A tryptophan lying just ahead of the two active-site cysteines was the landmark of this binding site. It belonged to the target, a bacterial thioredoxin, and the binder set against it was a nanobody of 117 residues.

Target sequence: MGALSVNSDNFDCEVLKCSKPVIVDFWASWCGPCMRLSPIIDEIADELSDKVKIVKVNTEENPSINTQYNVLSIPTLILFKNGKMIDSMIGVSSKKNISDWILSII

Starting nanobody: QLQLVESGGGLVQAGGSMRLSCAASGFSSDDLYGWHRQAPGKQRELVAKIFIGVTDYDDSVKGRFTISRDNTKNTVYLQMNSLKVEDTAVYYCAAWAERPDAMHRYWGQGTQVTVSS

Backbone model:
């Protein structure tokens, strides 16, 4: 199952206009830490599917989104709620830390 | 301390050539390096990148520009040939370097390239 891939064509629909809180995972294929985070994010996406939507944005394929949110480090998780950026977490962390972070702000 | 410093920009006639240099102090030969450019009123765009010897180019510059790295000088180059007025922009050196559990993007200050007809 895992997290949905999103690009500039559907970012507005899938993230900004989504009624549930949305976590966006900014990543790139050459980014080692991003590869370590990926399976953790997929597990959380499945476990918390009732509470939060989790999507992935490839920063190499979507430079405009990356620039708009000033993403200077990857992986970066950004939480959106009602179309607004609420919080972010930079870097790989444990499944528990990420899950706790998400649940504390949704 | 990690630092990227560009040089080599200036004024050149259309059809001419220019070589940009980026001194990459504190960076590793294995880091991902790139050249980006930003024309007036436009977004910054990737021009070329190099990662462990593998290069990639924007279609608009393919065949005209070449990115390379000199590991002995820790310097990244952009050789620009057959320059067009449309290549006029500020050119930025960029790198992604590993930080604890993340990769962080670094930018140089930029160097102006102006192509006159």
């Amino acid at each position: 199952m895992g997290a949905l891939s999103v690009n500039s064509d559907n970012f507005d629909c899938e993230v900004l206009k989504c009624s549930k809180p949305v976590i966006v995972d900014f990543w790139a294929s050459w980014c080692g830490p991003c590869m370590r985070l990926s399976p953790i994010i997929d597990e959380i996406a499945d476990e918390l599917s009732d509470k939060v939507k989790i999507v992935k944005v490839n920063t190499e394929e979507n430079p405009s989104i990356n620039t708009q949110y000033n993403v200077l480090s990857i992986p970066t998780l950004i939480l959106f709620k009602n179309g607004k950026m609420i919080d972010s977490m930079i870097g790989v962390s444990s499944k528990k830390n990420i899950s706790d972070w998400i649940l504390s702000i949704i | 301390q990690l630092q990227l410093v560009e040089s080599g920009g200036g004024l050149v006639q259309a059809g001419g050539s220019m070589r940009l240099s980026c001194a990459a102090s504190g960076f590793s030969s294995d880091d991902l390096y790139g050249w980006h450019r930003q024309a007036p009123g436009k977004q910054r765009e990737l021009v070329a990148k190099i990662f462990i010897g593998v290069t990639d180019y924007d279609d608009s510059v393919k065949g005209r520009f070449t990115i390379s790295r000199d590991n002995t000088k820790n310097t990244v180059y952009l050789q620009m040939n057959s320059l067009k007025v449309e290549d006029t922009a500020v050119y930025y050196c960029a790198a992604w370097a590993e930080r604890p559990d993340a990769m962080h993007r670094y930018w140089g200050q930029g160097t102006q390239v102006t192509v006159s007809s």

All structures and binding outcomes here were computed rather than measured. Numbering runs sequentially along each chain and follows no antibody scheme.

In the starting model, the target's Trp30 was touched by all three binder loops: Leu32 from CDR1, Phe51 from CDR2, and Trp96 and Met103 from CDR3. The backbone of CDR3 residues 101, 103 and 105 hydrogen-bonded to the target's backbone at Val92, Ile74 and Leu72, respectively. Each step tested a variant of the running best, which at first was this starting design.

## Step 1: Trp96 to Arg

Trp96 to Arg in the binder gave a far poorer predicted binder than the running best. The tryptophan had rested against the target's Trp30, Leu72, Ser73 and Ile74, whereas the arginine variant could not be placed reliably on the target. A flexible, charged side chain was probably a poor substitute for a broad ring on this mostly nonpolar patch. Trp96 stayed.

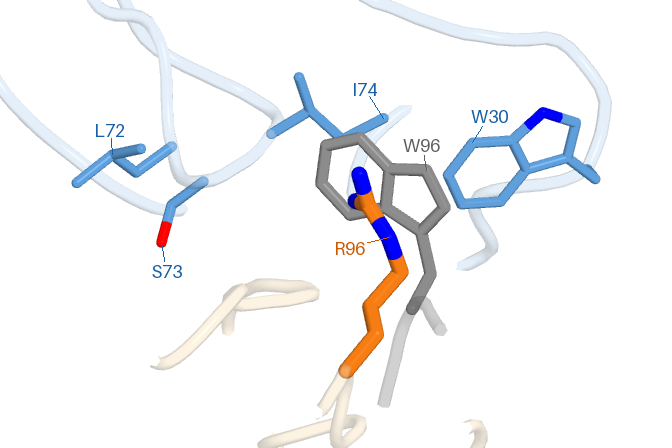
Binder Trp96 to Arg, with the old side chain in gray, the new one in orange, and target Trp30, Leu72, Ser73 and Ile74 in blue. These views use one predicted model apiece and draw its polar contacts as dashes; some don't hold up in repeat predictions, and the text doesn't count them.

## Step 2: Trp96 to Val

The thing to know about Trp96 to Val was that it weakened the predicted interaction. Again no trustworthy model of the complex emerged, and the mutation was dropped. Valine is nonpolar but much shorter than tryptophan, which suggested that the position needed reach as well as hydrophobic character.

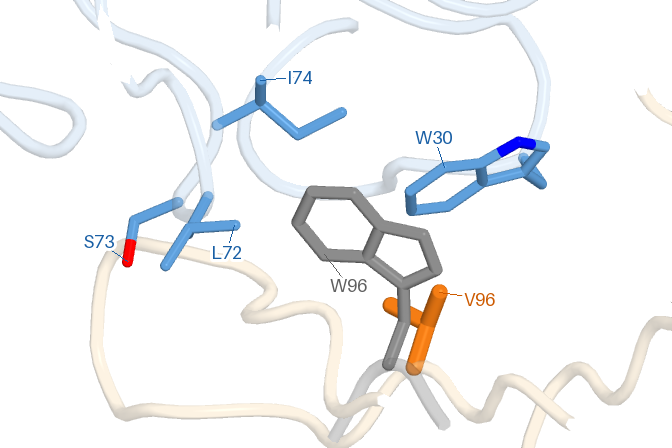
Binder Trp96 to Val beside target Trp30, Leu72, Ser73 and Ile74.

## Step 3: Glu98 to Asp

Relative to the running best, the variant with Glu98 to Asp in CDR3 was predicted to bind worse. The glutamate had only grazed the target's Pro33, yet with aspartate the binding arrangement became uncertain. The charge was unchanged, so length or loop shape may have mattered, but so faint a contact did not explain the loss. Glu98 remained.

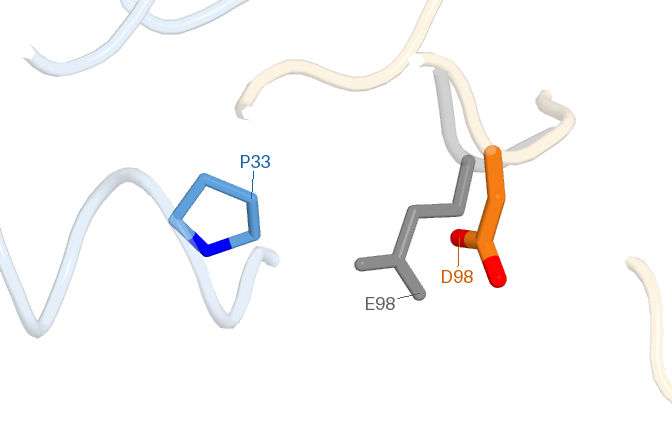
Binder Glu98 to Asp near target Pro33.

## Step 4: Arg105 to Leu

In terms of modelled binding, Arg105 to Leu made the nanobody superior to the running best. Both residues at this CDR3 position lay against the target's Leu72 and shared a backbone hydrogen bond with it. The gain presumably came from a better chemical match, since leucine offered a nonpolar surface to another leucine without bringing a charge along. Leu105 was carried forward.

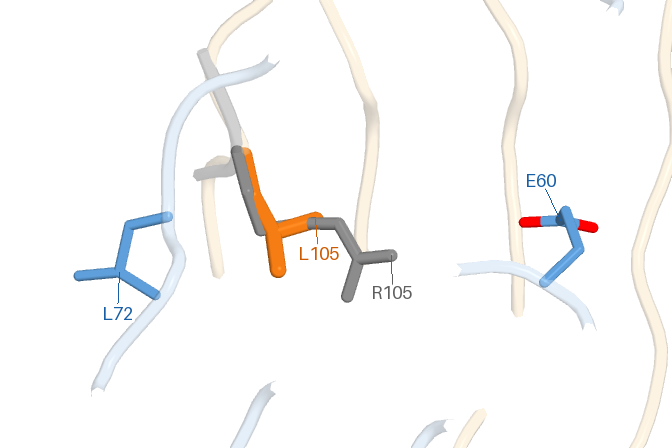
Binder Arg105 to Leu with target Glu60 and Leu72.

## Step 5: Lys49 to Arg

Predicted affinity after Lys49 to Arg stood about level with that of the running best. This CDR2 lysine formed a salt bridge with the target's Glu60, and arginine did likewise. Either positive group seemed able to serve, and the running best kept its lysine.

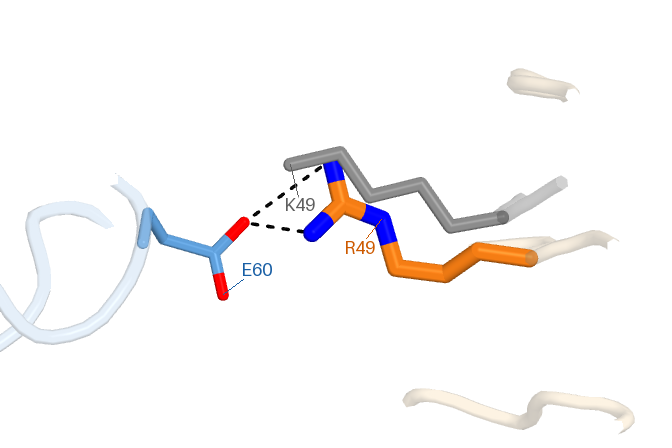
Binder Lys49 to Arg beside target Glu60.

## Step 6: Asp101 to Val

Asp101 to Val in CDR3 gave a binder expected to be roughly on par with the running best. Valine gave up a salt bridge to the target's Arg36, while preserving contact with its Gly91 and Val92 and the backbone hydrogen bond to Val92. The bridge apparently added little overall, as often happens when charged groups must shed water in order to pair. The mutation was not adopted.

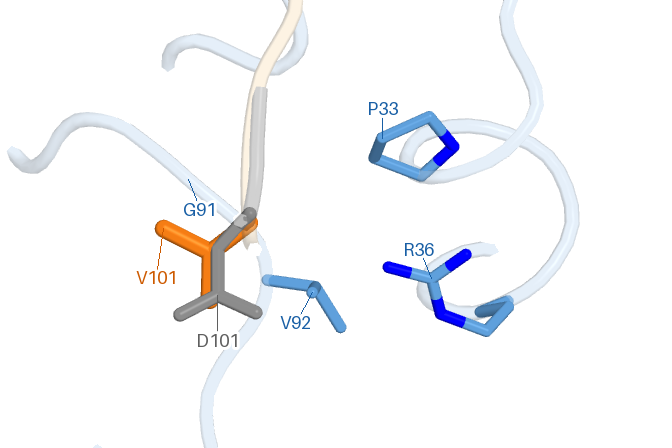
Binder Asp101 to Val among target Pro33, Arg36, Gly91 and Val92.

## Step 7: Asp101 to Gly

Asp101 to Gly strengthened the computed interaction with the target. Glycine lost both the bridge to the target's Arg36 and the packing against Gly91 and Val92, leaving just the backbone hydrogen bond to Val92. The contacts therefore offered no explanation, although glycine's flexibility may have eased the fit of the loop as it then stood. Gly101 joined Leu105 in the running best.

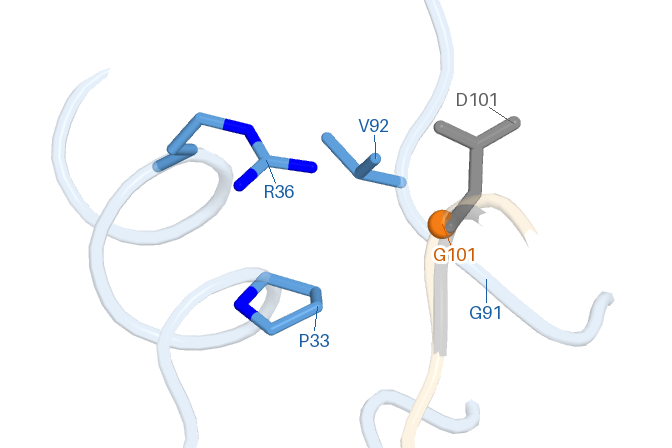
Binder Asp101 to Gly among target Pro33, Arg36, Gly91 and Val92.

## Step 8: Leu105 to Phe

Compared with the running best, the nanobody with Leu105 to Phe was expected to bind less well. Phenylalanine still touched the target's Leu72 and kept the backbone hydrogen bond. Both side chains are hydrophobic, so the difference may have been shape, with a rigid ring fitting less comfortably than a branched chain. Leu105 was retained.

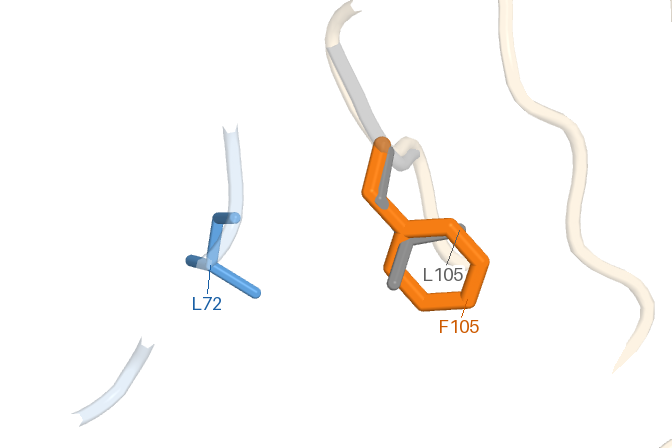
Binder Leu105 to Phe against target Leu72.

## Step 9: Ile52 to Arg

As for predicted binding, Ile52 to Arg left the nanobody about equal to the running best. Neither residue at this CDR2 position made lasting contact with the target, which probably explained why so large a chemical change was tolerated right next to the binder's Phe51. Ile52 stayed.

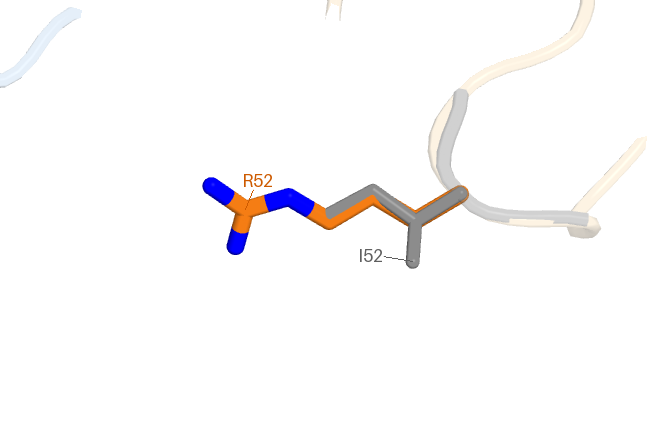
Binder Ile52 to Arg, with no target residue close enough to be drawn.

## Step 10: His104 to Trp

Computed affinity after His104 to Trp fell below that of the running best. This CDR3 histidine had leaned on the target's Leu72 and hydrogen-bonded to both the Leu72 backbone and Ser73. Tryptophan made neither bond and lay against the target's Ser73 and Ile90. Elsewhere, the binder's Glu98 gained contact with the target's Pro33 and a salt bridge to Arg36. These additions seemingly failed to repay the loss of histidine's polar fit, and the variant was set aside.

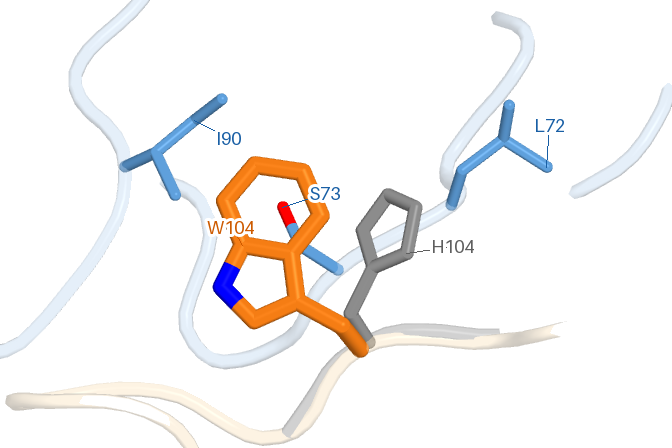
Binder His104 to Trp with target Leu72, Ser73 and Ile90.

## Step 11: Ala97 to Thr and Pro100 to Asp

Ala97 to Thr together with Pro100 to Asp gave a better predicted binder than the running best. Neither CDR3 position held a steady contact with the target before or after, but other contacts in the loop shifted. The binder's Glu98 settled against the target's Pro33 and formed a salt bridge with Arg36. The binder's His104 gained packing against the target's Ser73, while losing its packing and hydrogen bond with Leu72.

The pair probably acted by reshaping the loop, and neither mutation could be credited alone. Both were carried forward.

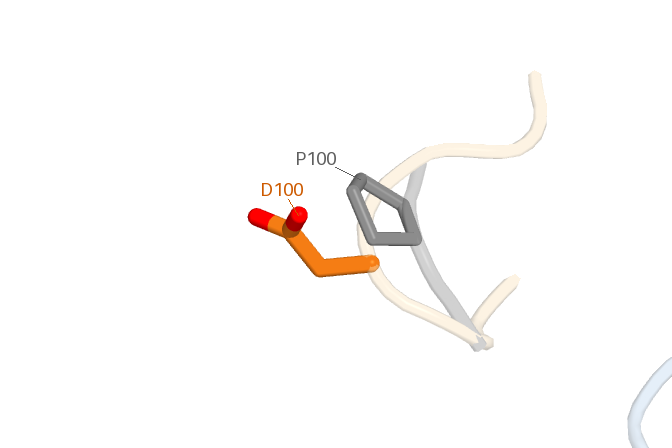
Binder Pro100 to Asp, with no target residue near enough to appear.

## Step 12: Trp96 to Met and Ala102 to Glu

The point about Trp96 to Met with Ala102 to Glu was that the pair greatly weakened the modelled interaction. No dependable complex was obtained. Methionine may have covered too little of the patch around the target's Trp30. The binder's Ala102, also in CDR3, had lightly brushed the target's Pro33, Ile74, Pro75, Ile90 and Gly91, nonpolar surroundings that seemed ill suited to a larger, charged residue. Either mutation could have been responsible, and neither was kept.

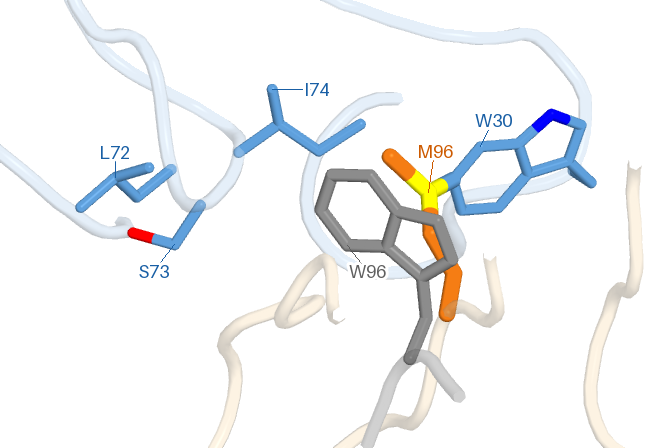
Binder Trp96 to Met beside target Trp30, Leu72, Ser73 and Ile74.

## Step 13: Leu32 to Ile

Relative to the running best, Leu32 to Ile in CDR1 lowered predicted binding. Isoleucine still reached the target's Trp30, but the binder's Phe51 no longer did, and its Trp96 came away from the target's Leu72 and Ser73. Moving the side-chain branch closer to the backbone apparently disturbed the neighbouring aromatic residues. Leu32 remained.

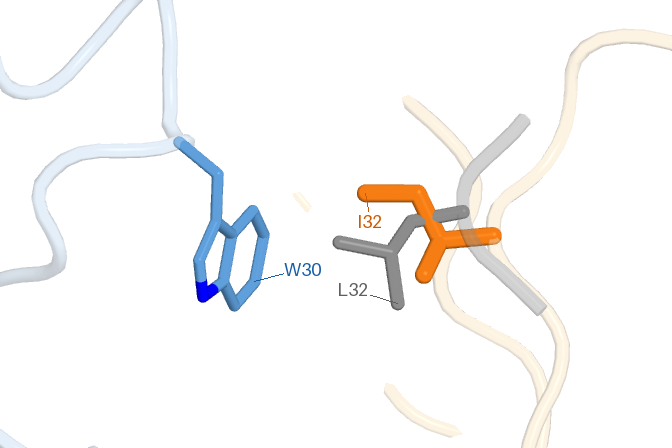
Binder Leu32 to Ile against target Trp30.

## Step 14: Leu32 to Phe and Ala102 to Ser

In terms of expected binding, Leu32 to Phe with Ala102 to Ser made the nanobody far inferior to the running best. The variant had no convincing placement on the target. Phenylalanine might have crowded the cluster around the target's Trp30, or serine might have put a hydroxyl into the nonpolar surroundings of the old alanine. The effects could not be separated, and both mutations were discarded.

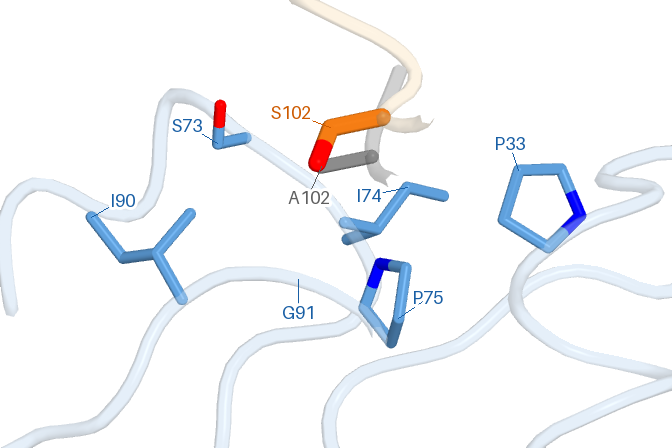
Binder Ala102 to Ser among target Pro33, Ser73, Ile74, Pro75, Ile90 and Gly91.

## Step 15: Gly101 to Asp

Modelled affinity after Gly101 to Asp stood roughly level with that of the running best. Aspartate kept the backbone hydrogen bond to the target's Val92, and restored packing on that residue and the salt bridge to Arg36. Glycine's advantage from step 7 was no longer evident, perhaps because Thr97 and Asp100 had since altered the loop. A preference seen in one sequence need not hold in another. Gly101 stayed.

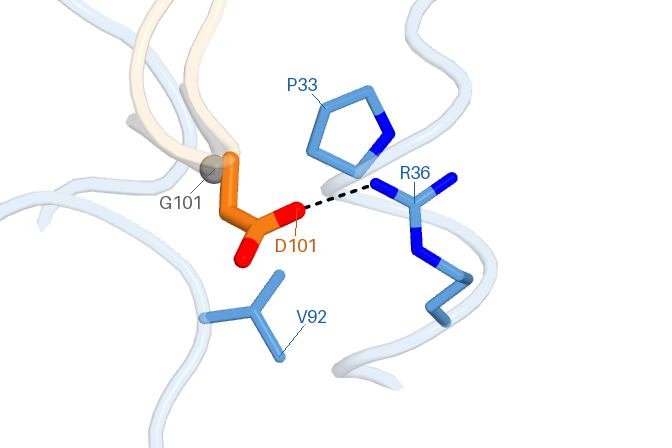
Binder Gly101 to Asp with target Pro33, Arg36 and Val92.

## Step 16: Leu105 to Tyr

Leu105 to Tyr produced a much poorer predicted binder than the running best. Tyrosine preserved the packing and backbone hydrogen bond with the target's Leu72, but the binder's Phe51 lost touch with the target's Trp30. The bulky, hydroxyl-bearing ring may have shifted how the nanobody sat, at a cost elsewhere in the interface. The mutation was rejected.

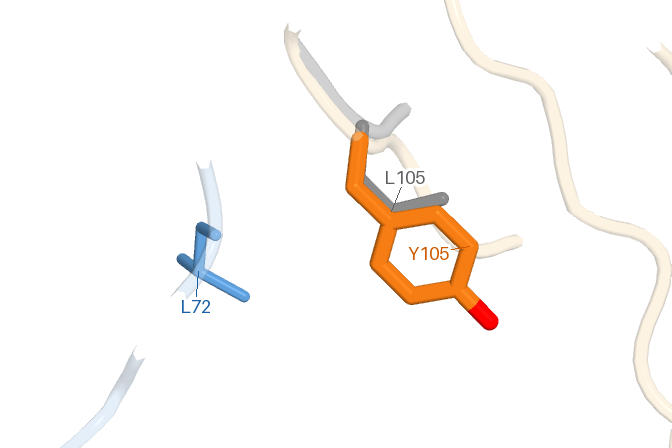
Binder Leu105 to Tyr against target Leu72.

## Step 17: His104 to Ala

His104 to Ala sharply weakened the predicted interaction. Histidine had rested on the target's Ser73 and hydrogen-bonded to it, whereas alanine scarcely reached Ser73 or Leu72. Taken with step 10, this suggested that the position needed a well-placed hydrogen-bonding group, which neither the larger nor the smaller replacement supplied. His104 was kept.

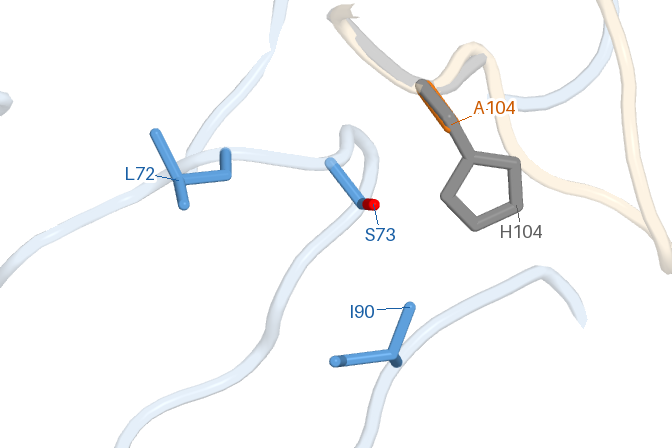
Binder His104 to Ala with target Leu72, Ser73 and Ile90.

## Step 18: Leu105 to Phe

Against a running best that now carried Thr97 and Asp100, Leu105 to Phe was again predicted to bind worse. As in step 8, the packing and backbone hydrogen bond with the target's Leu72 survived, so the contacts revealed no cause. The preference for leucine had outlasted the changes to the loop, and Leu105 stayed.

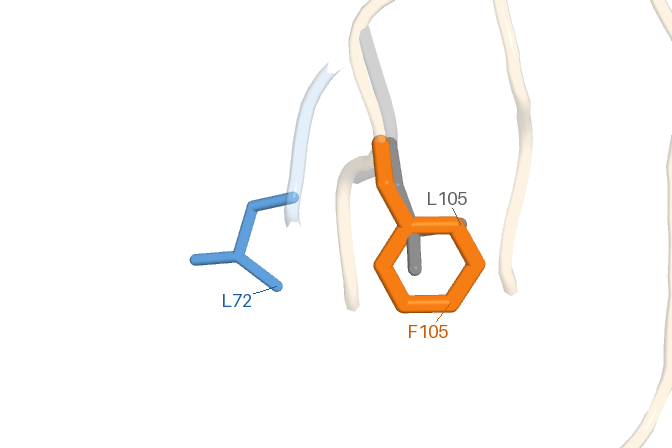
Binder Leu105 to Phe beside target Leu72.

## The best design and what the target favored

The best design overall was the one from step 11. It carried Ala97 to Thr, Pro100 to Asp, Asp101 to Gly and Arg105 to Leu, all in CDR3. It was predicted to bind far better than the start, and its interface was modelled with confidence.

Final nanobody: QLQLVESGGGLVQAGGSMRLSCAASGFSSDDLYGWHRQAPGKQRELVAKIFIGVTDYDDSVKGRFTISRDNTKNTVYLQMNSLKVEDTAVYYCAAWTERDGAMHLYWGQGTQVTVSS

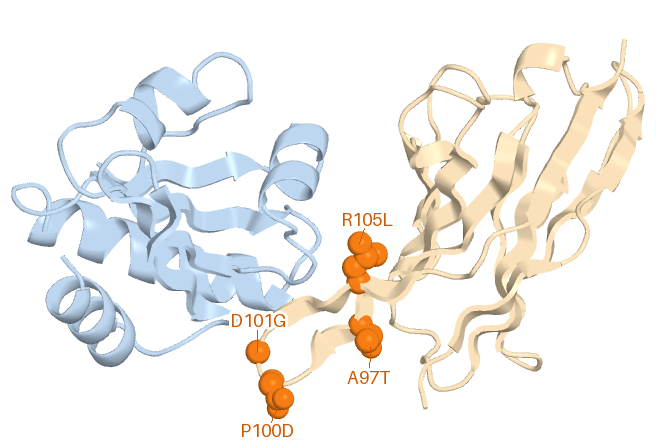
The whole final complex, with the target in pale blue, the binder in pale orange, and side chains that differ from the start as orange spheres.

The predictions favored a hydrophobic cluster around the target's Trp30, built from the binder's Leu32, Phe51, Trp96 and Met103. Position 96 did best with the broad tryptophan ring and position 32 with leucine. Phe51 and Met103 were never varied, so their importance was inferred only from contacts. Alongside this cluster, the CDR3 backbone bonded to the target's Leu72, Ile74 and Val92.

At the target's Leu72 and Ser73, the models preferred an aliphatic leucine at binder position 105 and a hydrogen-bonding histidine at 104. The target's Glu60 accepted lysine or arginine at binder position 49. Glutamate did better than aspartate at binder position 98, and in the best design it paired with the target's Arg36. Binder position 101 needed no side chain, and the Thr97 and Asp100 pair appeared to help indirectly.

The binder changes that the predictions advised against were smaller or charged residues at 96, isoleucine at 32, aromatic rings at 105, and replacements at 104 that gave up the hydrogen bond to the target's Ser73. Larger or more polar residues at binder position 102 also deserved caution, although they were tested only alongside other mutations.